The binder covered a patch of shikimate kinase from Actinomycetes where helices, loops and a short stretch of strand meet. This surface offered aromatic side chains, charged groups of both signs and exposed backbone.

Target sequence: MSLIYVTGLSGTGKSAVLKELRARGFCARGVDEDAFADWISRATGERAELDRDDPDLDRHVWFAAHDWVLSVERITALHAEAQRLGEPVFLCGVAAGDDKVWHLFAKVVALVADAPTVTARLAARGEGYGSSPEELAAILGWHTTFEANYRRFGATIVDAVQPLGRVVDQVIAEASS

Starting sequence of the 63-residue minibinder: MTYDELFDELDRKLRELKRQGKSLEDARKLHDEYYEKVKKNFPENLEHMDYFRNVIKYKWDRL

Here is the predicted structure of the unmutated complex.
Amino acid sequence: MSLIYVTGLSGTGKSAVLKELRARGFCARGVDEDAFADWISRATGERAELDRDDPDLDRHVWFAAHDWVLSVERITALHAEAQRLGEPVFLCGVAAGDDKVWHLFAKVVALVADAPTVTARLAARGEGYGSSPEELAAILGWHTTFEANYRRFGATIVDAVQPLGRVVDQVIAEASS
Amino acid sequence: MTYDELFDELDRKLRELKRQGKSLEDARKLHDEYYEKVKKNFPENLEHMDYFRNVIKYKWDRL
Repeated sequence: MSLIYVTGLSGTGKSAVLKELRARGFCARGVDEDAFADWISRATGERAELDRDDPDLDRHVWFAAHDWVLSVERITALHAEAQRLGEPVFLCGVAAGDDKVWHLFAKVVALVADAPTVTARLAARGEGYGSSPEELAAILGWHTTFEANYRRFGATIVDAVQPLGRVVDQVIAEASS
Repeated sequence: MTYDELFDELDRKLRELKRQGKSLEDARKLHDEYYEKVKKNFPENLEHMDYFRNVIKYKWDRL
């Protein structure tokens, strides 16, 4: 059968889609939730672990030196599992290096939200990155760049502003086409 | 000409190759030609072209 990649930036509802797919009885995995990515050191190319309990941890230094990268090995294994199951398997999440595994996906679905929705979700969040006009503009630019790129690569775009049930209906429909 | 305009030109030509019944190999050769143009004129976008090289089959199969 098929491995379906459901991706999108923060604020597009990937975790909610994952939960709803599972609630409807589909086989669904989360990139973060089910460990399909690793921190990779930019300096060495080796896996590293983020110890959030380390009192000496400086997160800015850590994120400057590491990428959150899809595991080609684990995605390849998931693809083989989907072939054996005879039913669709959904992978929900986002990480770097997904280009190396696009060939394993029967469909790539990109969840997008419009600028007003992203702005409202960030405002409701309060403090954090995105609270200044400059930071908000950067985040909106990332969403625009993401959507444009995934369209160019041939992904199916799904409007994540819709009610969750409609979003998930469309994601399931892509698995059948 | 911007990088986006150059990439959109590549996209149009890929669609034309598909309409002509050309092969994925022809699509990859076209990508190689545009890769060299990007390397010369928009080197900051070369990573995007590297990404596209890995996904071009997915796109080609759906044109």

Binder helix 3 initially lay across target D99, W102 and F153 and reached the backbone of target A106 and V108, while helix 1 met target R152. All structures and binding effects described here came from computation rather than experiment. Each step mutated the parent sequence, meaning the best binder up to that point.

## Step 1: position 48

Binding was evaluated for H to F at position 48, which was predicted to neither help nor hurt. Binder H48, in helix 3, had hydrogen-bonded to target N149 and rested against target F153. The phenyl ring touched both but could not form the hydrogen bond, so added nonpolar contact may have offset the loss. The mutation was not kept.

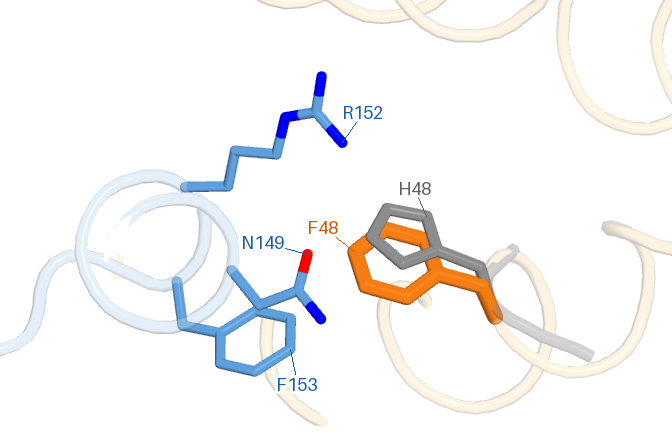
H to F at position 48, with the old side chain in gray, the new one in orange and target N149, R152 and F153 in blue. In every panel, a dashed line is a polar contact in that particular model; the text counts only contacts that most of the models share.

## Step 2: position 59

The mutation K to W at position 59 was notable because it severely impaired predicted binding. Both side chains lay against target F153, and both residues hydrogen-bonded to the backbone of target R152, so the contacts did not explain the loss. A rigid indole may have fitted this part of helix 3 less well than a flexible, charged chain. K59 was retained.

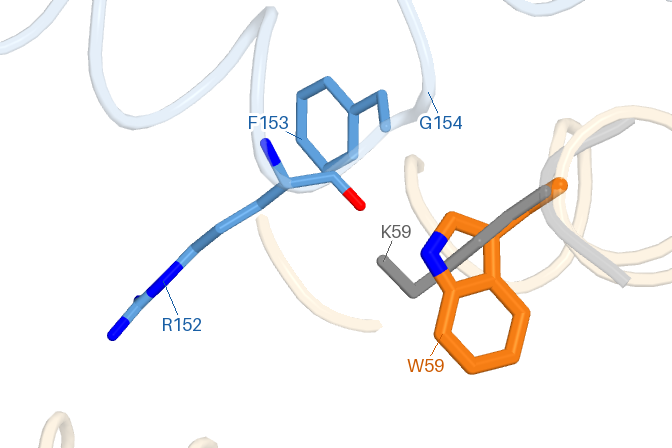
K to W at position 59, beside target R152, F153 and G154.

## Step 3: positions 51 and 52

Owing to Y to Q at position 51 and F to L at position 52, the modelled complex strengthened. Binder Q51 gave up the hydrogen bond and packing that Y51 had made with target D98, but stayed against target D99 and F153. Binder L52 preserved the contact with F153. Smaller side chains may have let helix 3 settle more comfortably, although this step could not apportion the gain. The double mutant became the parent sequence.

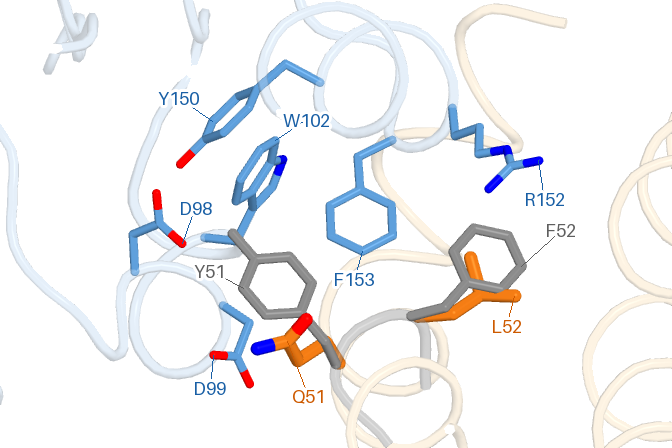
Y to Q at position 51 and F to L at position 52, with target D98, D99, W102, Y150, R152 and F153.

## Step 4: positions 28 and 48

Following R to K at position 28 and H to N at position 48, the complex was predicted to be about equally stable. Position 28, in helix 2, had no lasting target contact with either side chain. Binder N48 only grazed target N149, R152 and F153, and the salt bridge from binder D8 to R152 disappeared. Neither that bridge nor the H48 hydrogen bond therefore seemed essential. The parent sequence stood.

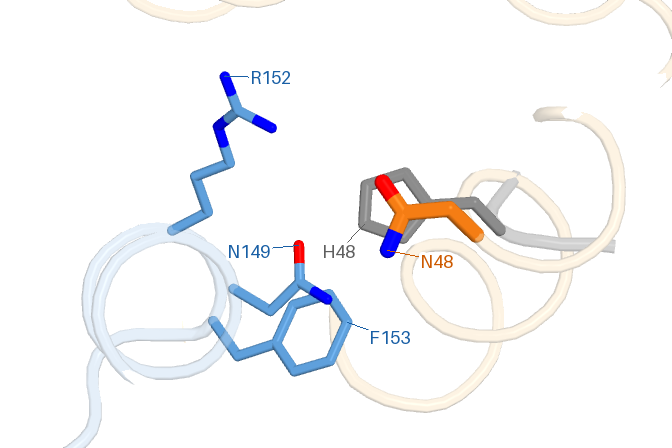
H to N at position 48, near target N149, R152 and F153.

## Step 5: position 58

When Y to F at position 58 was introduced, the prediction was looser binding. The ring still sat against target W102, K107, V108 and G154, but without its hydroxyl it lost the hydrogen bond to the V108 backbone. Because the packing partners were unchanged, that bond was the likely source of the difference. Y58 was retained.

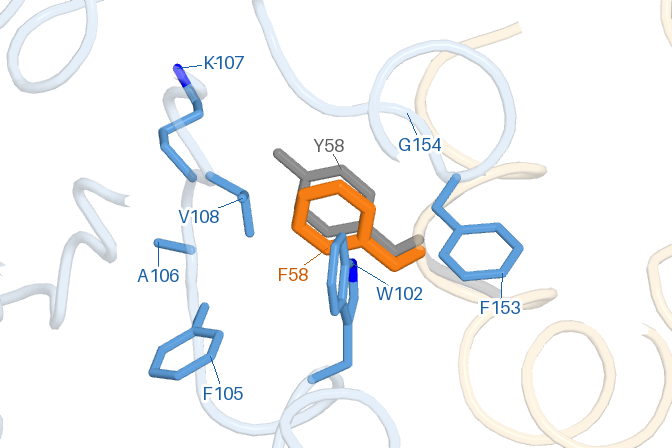
Y to F at position 58, among target residues including W102, K107, V108 and G154.

## Step 6: positions 4 and 55

Binding was evaluated for D to A at position 4 with V to S at position 55, which together did great harm to the predicted interaction. In the parent sequence, D4 formed a salt bridge with target R152, and V55 nestled against target D99, W102 and F153. The variant could not be placed reliably, leaving its contacts unknown. Loss of the charge, the nonpolar packing or both could have been responsible, and the pair was discarded.

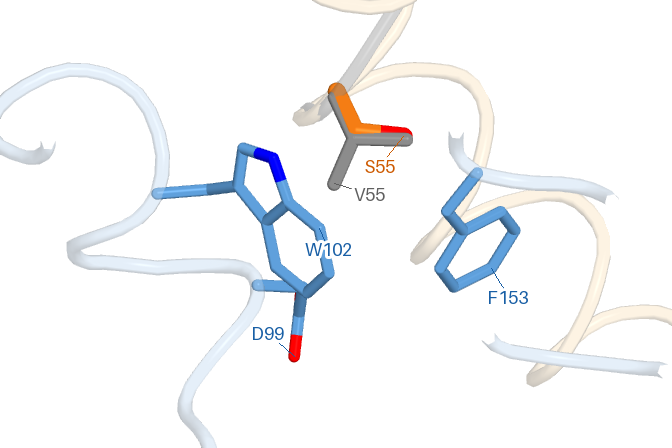
V to S at position 55, laid onto the pose of the parent sequence, with target D99, W102 and F153.

## Step 7: position 55

The mutation V to Y at position 55 merited attention because it sharply reduced predicted binding. No dependable binding arrangement emerged. The compact valine had fitted against target D99, W102 and F153, and a large phenolic ring probably could not occupy that space without displacing helix 3. V55 stayed.

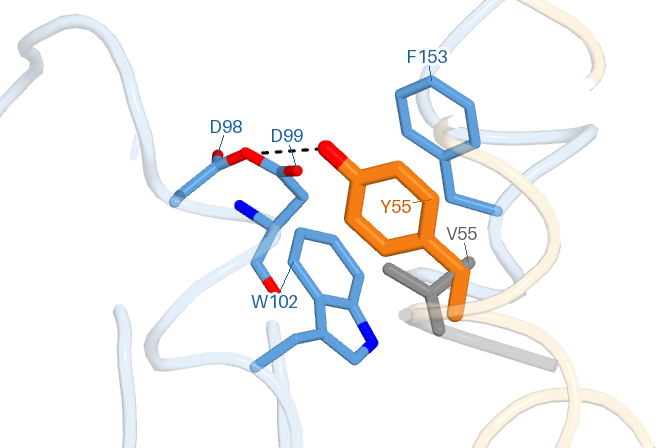
V to Y at position 55, with target D98, D99, W102 and F153.

## Step 8: positions 35 and 54

Owing to Y to A at position 35 and N to F at position 54, the computed complex weakened greatly, and its geometry became uncertain. Binder N54 had touched and hydrogen-bonded to target D99, whose carboxylate is a poor partner for a phenyl ring. Binder Y35, in helix 2, had no persistent target contact but may have supported the binder's fold. The effects were not separated, and neither mutation was kept.

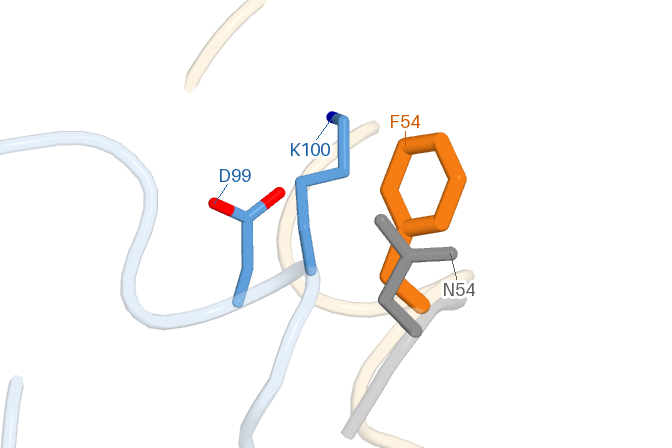
N to F at position 54, beside target D99 and K100.

## Step 9: positions 52 and 62

Following L to V at position 52 and R to M at position 62, the complex was predicted to be much less stable. Binder L52 had leaned on target F153, and R62 had hydrogen-bonded to the backbone of target A106. Valine has a shorter reach and favors helices less, while methionine lacks a side-chain donor. Either could have mattered, but the variant had no trustworthy placement from which to judge. Both were dropped.

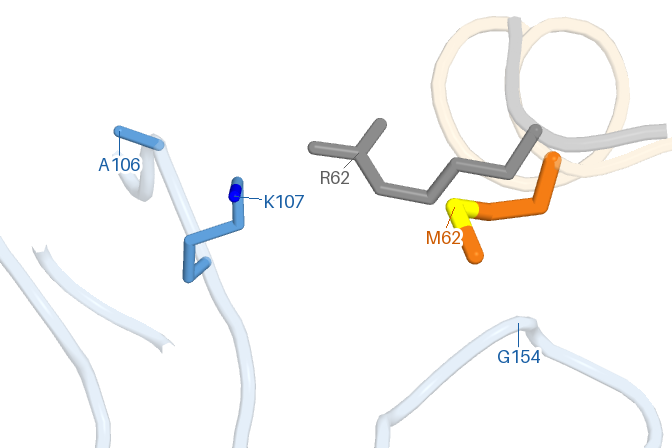
R to M at position 62, laid onto the pose of the parent sequence, with target A106, K107 and G154.

## Step 10: position 7

Introducing F to L at position 7 gave far looser predicted binding. The leucine, in helix 1, still contacted target R152, as the ring had. Elsewhere, binder L52 gained contact with R152 and binder H48 lost contact with target F153. These changes suggested a shifted interface but did not readily account for so large a loss. F7 was retained.

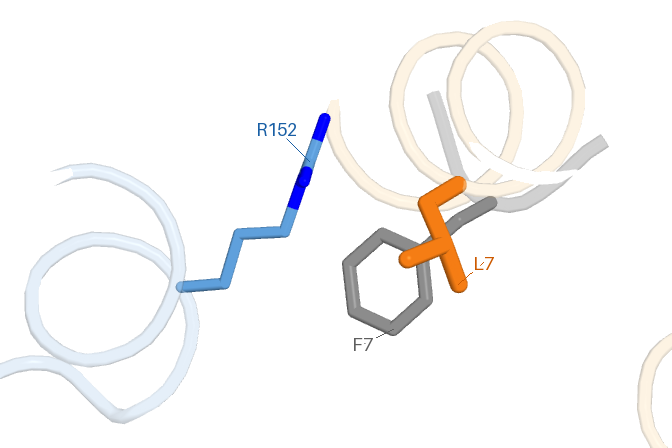
F to L at position 7, next to target R152.

## Step 11: position 48

Binding was evaluated again for H to F at position 48, which this time was predicted to help. Binder F48 gave up the hydrogen bond to target N149 but lay against N149, F153 and also R152, which it had not done in step 1. The gain came despite loss of the salt bridge between binder D8 and R152. With Q51 and L52 now replacing bulkier neighbors, the ring may have had room to sit more favorably. This variant became the parent sequence.

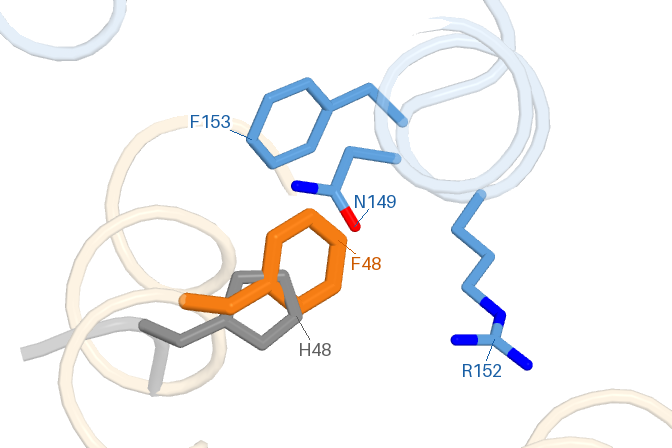
H to F at position 48, with target N149, R152 and F153.

## Step 12: positions 7 and 51

The pairing of F to M at position 7 with Q to I at position 51 was of interest because it impaired modelled binding. Binder M7 kept the contact with target R152, and I51 kept those with target D99 and F153. However, binder F48 came away from R152 and F153, suggesting an indirect cost that could not be assigned to either mutation. The parent sequence was unchanged.

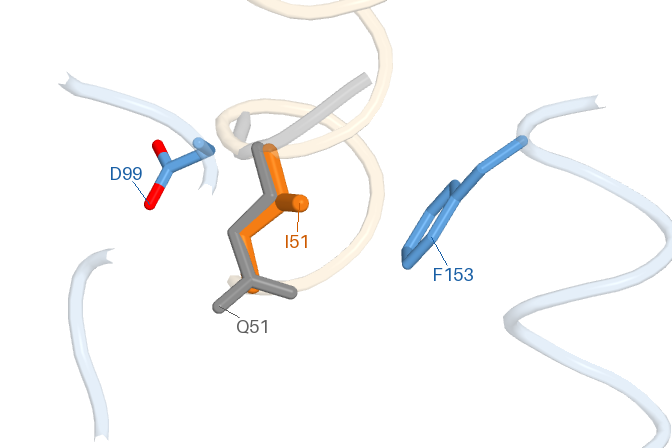
Q to I at position 51, beside target D99 and F153.

## Step 13: positions 48 and 55

Owing to F to L at position 48 and V to L at position 55, the predicted complex became much weaker. Binder L48 reached target N149 but no longer R152 or F153, while L55 kept target W102 and F153 and lost D99. Both positions remained hydrophobic, so shape probably mattered at one or both. Neither mutation was carried forward.

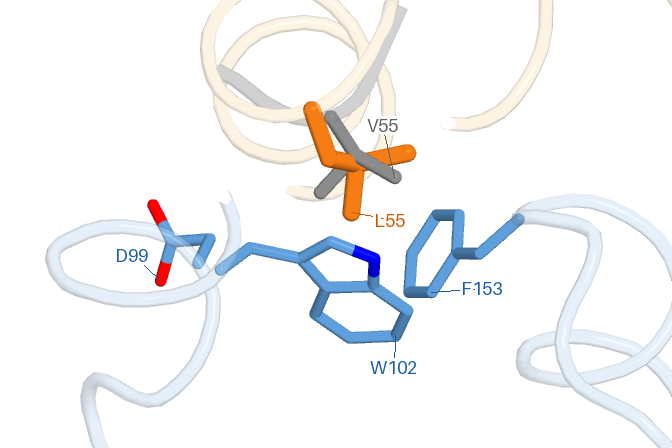
V to L at position 55, with target D99, W102 and F153.

## Step 14: positions 54 and 62

Following N to K at position 54 and R to N at position 62, the modelled complex was less stable. Binder K54 stayed against target D99 and replaced the hydrogen bond with a salt bridge. The shorter N62 lost the bond to the target A106 backbone and merely brushed K107 and G154. That loss may have outweighed any benefit from the new charge pair, although neither mutation was tested alone. Both were set aside.

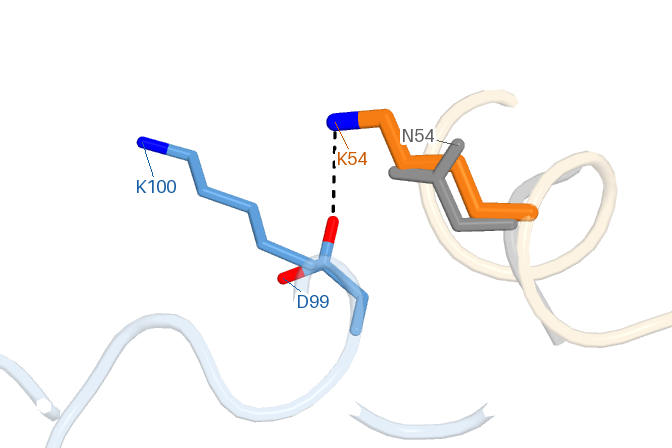
N to K at position 54, near target D99 and K100.

## Step 15: position 51

When Q to Y at position 51 was introduced, predicted binding loosened. The restored tyrosine hydrogen-bonded to target D98 and Y150 and added W102 to its contacts with D99 and F153. Meanwhile, binder F48 lost its hold on target R152 and F153. The rings, about a helical turn apart, may have competed, so that richer contacts at one position cost the interface overall. Q51 was retained.

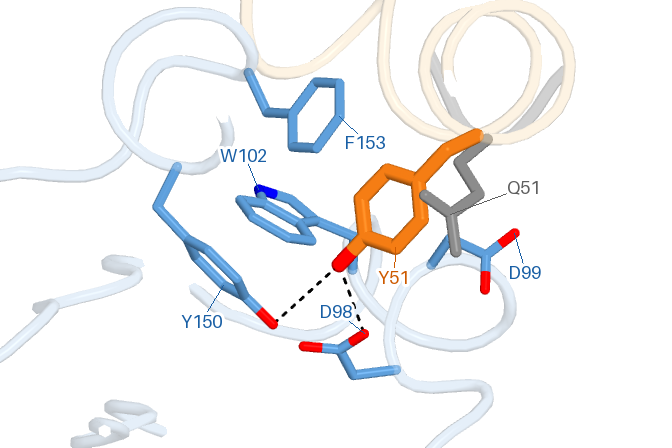
Q to Y at position 51, among target D98, D99, W102, Y150 and F153.

## Step 16: positions 3 and 55

Binding was evaluated for Y to Q at position 3 with V to T at position 55, which hurt predicted affinity. Position 3 lost a glancing contact with target R152. Binder T55 still met target D99, W102 and F153, but exchanging a methyl for a hydroxyl beside aromatic rings may have been costly. Binder D8 regained its salt bridge to R152, L52 also reached R152, and K59 moved from target F153 to G154. No single cause could be isolated, and the pair was not kept.

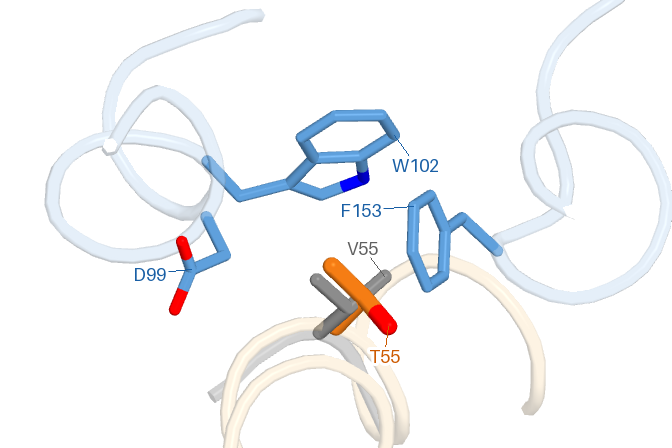
V to T at position 55, with target D99, W102 and F153.

## Step 17: position 7

The mutation F to Q at position 7 was worth noting because it left predicted binding about the same. Glutamine lay against target R152, as phenylalanine had. A flat amide, like a ring, may suit an arginine neighbor better than leucine or methionine does, though the contacts with R152 did not distinguish them. The parent sequence kept F7.

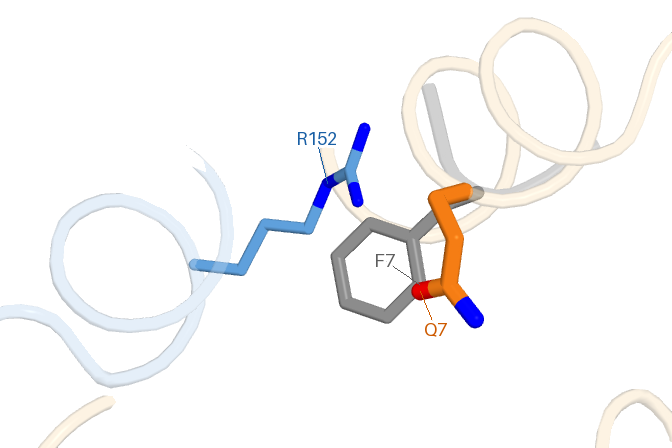
F to Q at position 7, next to target R152.

## The resulting design and the target's preferences

The best design came from step 11 and carried H to F at position 48, Y to Q at position 51 and F to L at position 52. It was predicted to bind far better than the starting design, with a confidently modelled interface.

Final sequence: MTYDELFDELDRKLRELKRQGKSLEDARKLHDEYYEKVKKNFPENLEFMDQLRNVIKYKWDRL

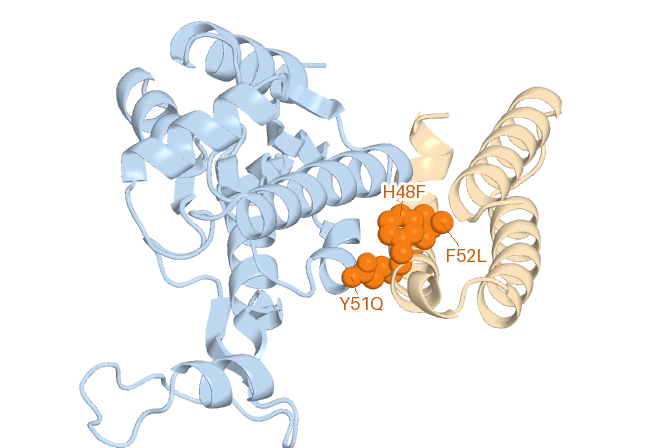
The whole final complex, with the target in pale blue, the binder in pale orange and side chains that differ from the start as orange spheres.

The predictions favored a closely fitted helix 3 around target F153 and W102, with an aromatic F48, moderately sized Q51 and L52, and a small, nonpolar V55. These choices were interdependent, since F48 helped only after positions 51 and 52 had changed. Around this core, the favored design directed hydrogen bonds from Y58, K59 and R62 to the target backbone and from N54 to target D99, with the clearest evidence for the Y58 hydroxyl. On helix 1, D4 paired with target R152 and either F or Q served at position 7, whereas the D8 salt bridge appeared dispensable.

The predictions argued against L at position 7, F at position 58, W at position 59, and Y at position 51 alongside F48 and L52. Every variant that replaced V55 with a larger or more polar residue fared worse, although only Y was tested alone. Support for keeping D4, N54 and R62 was less direct, because each was changed only together with another position.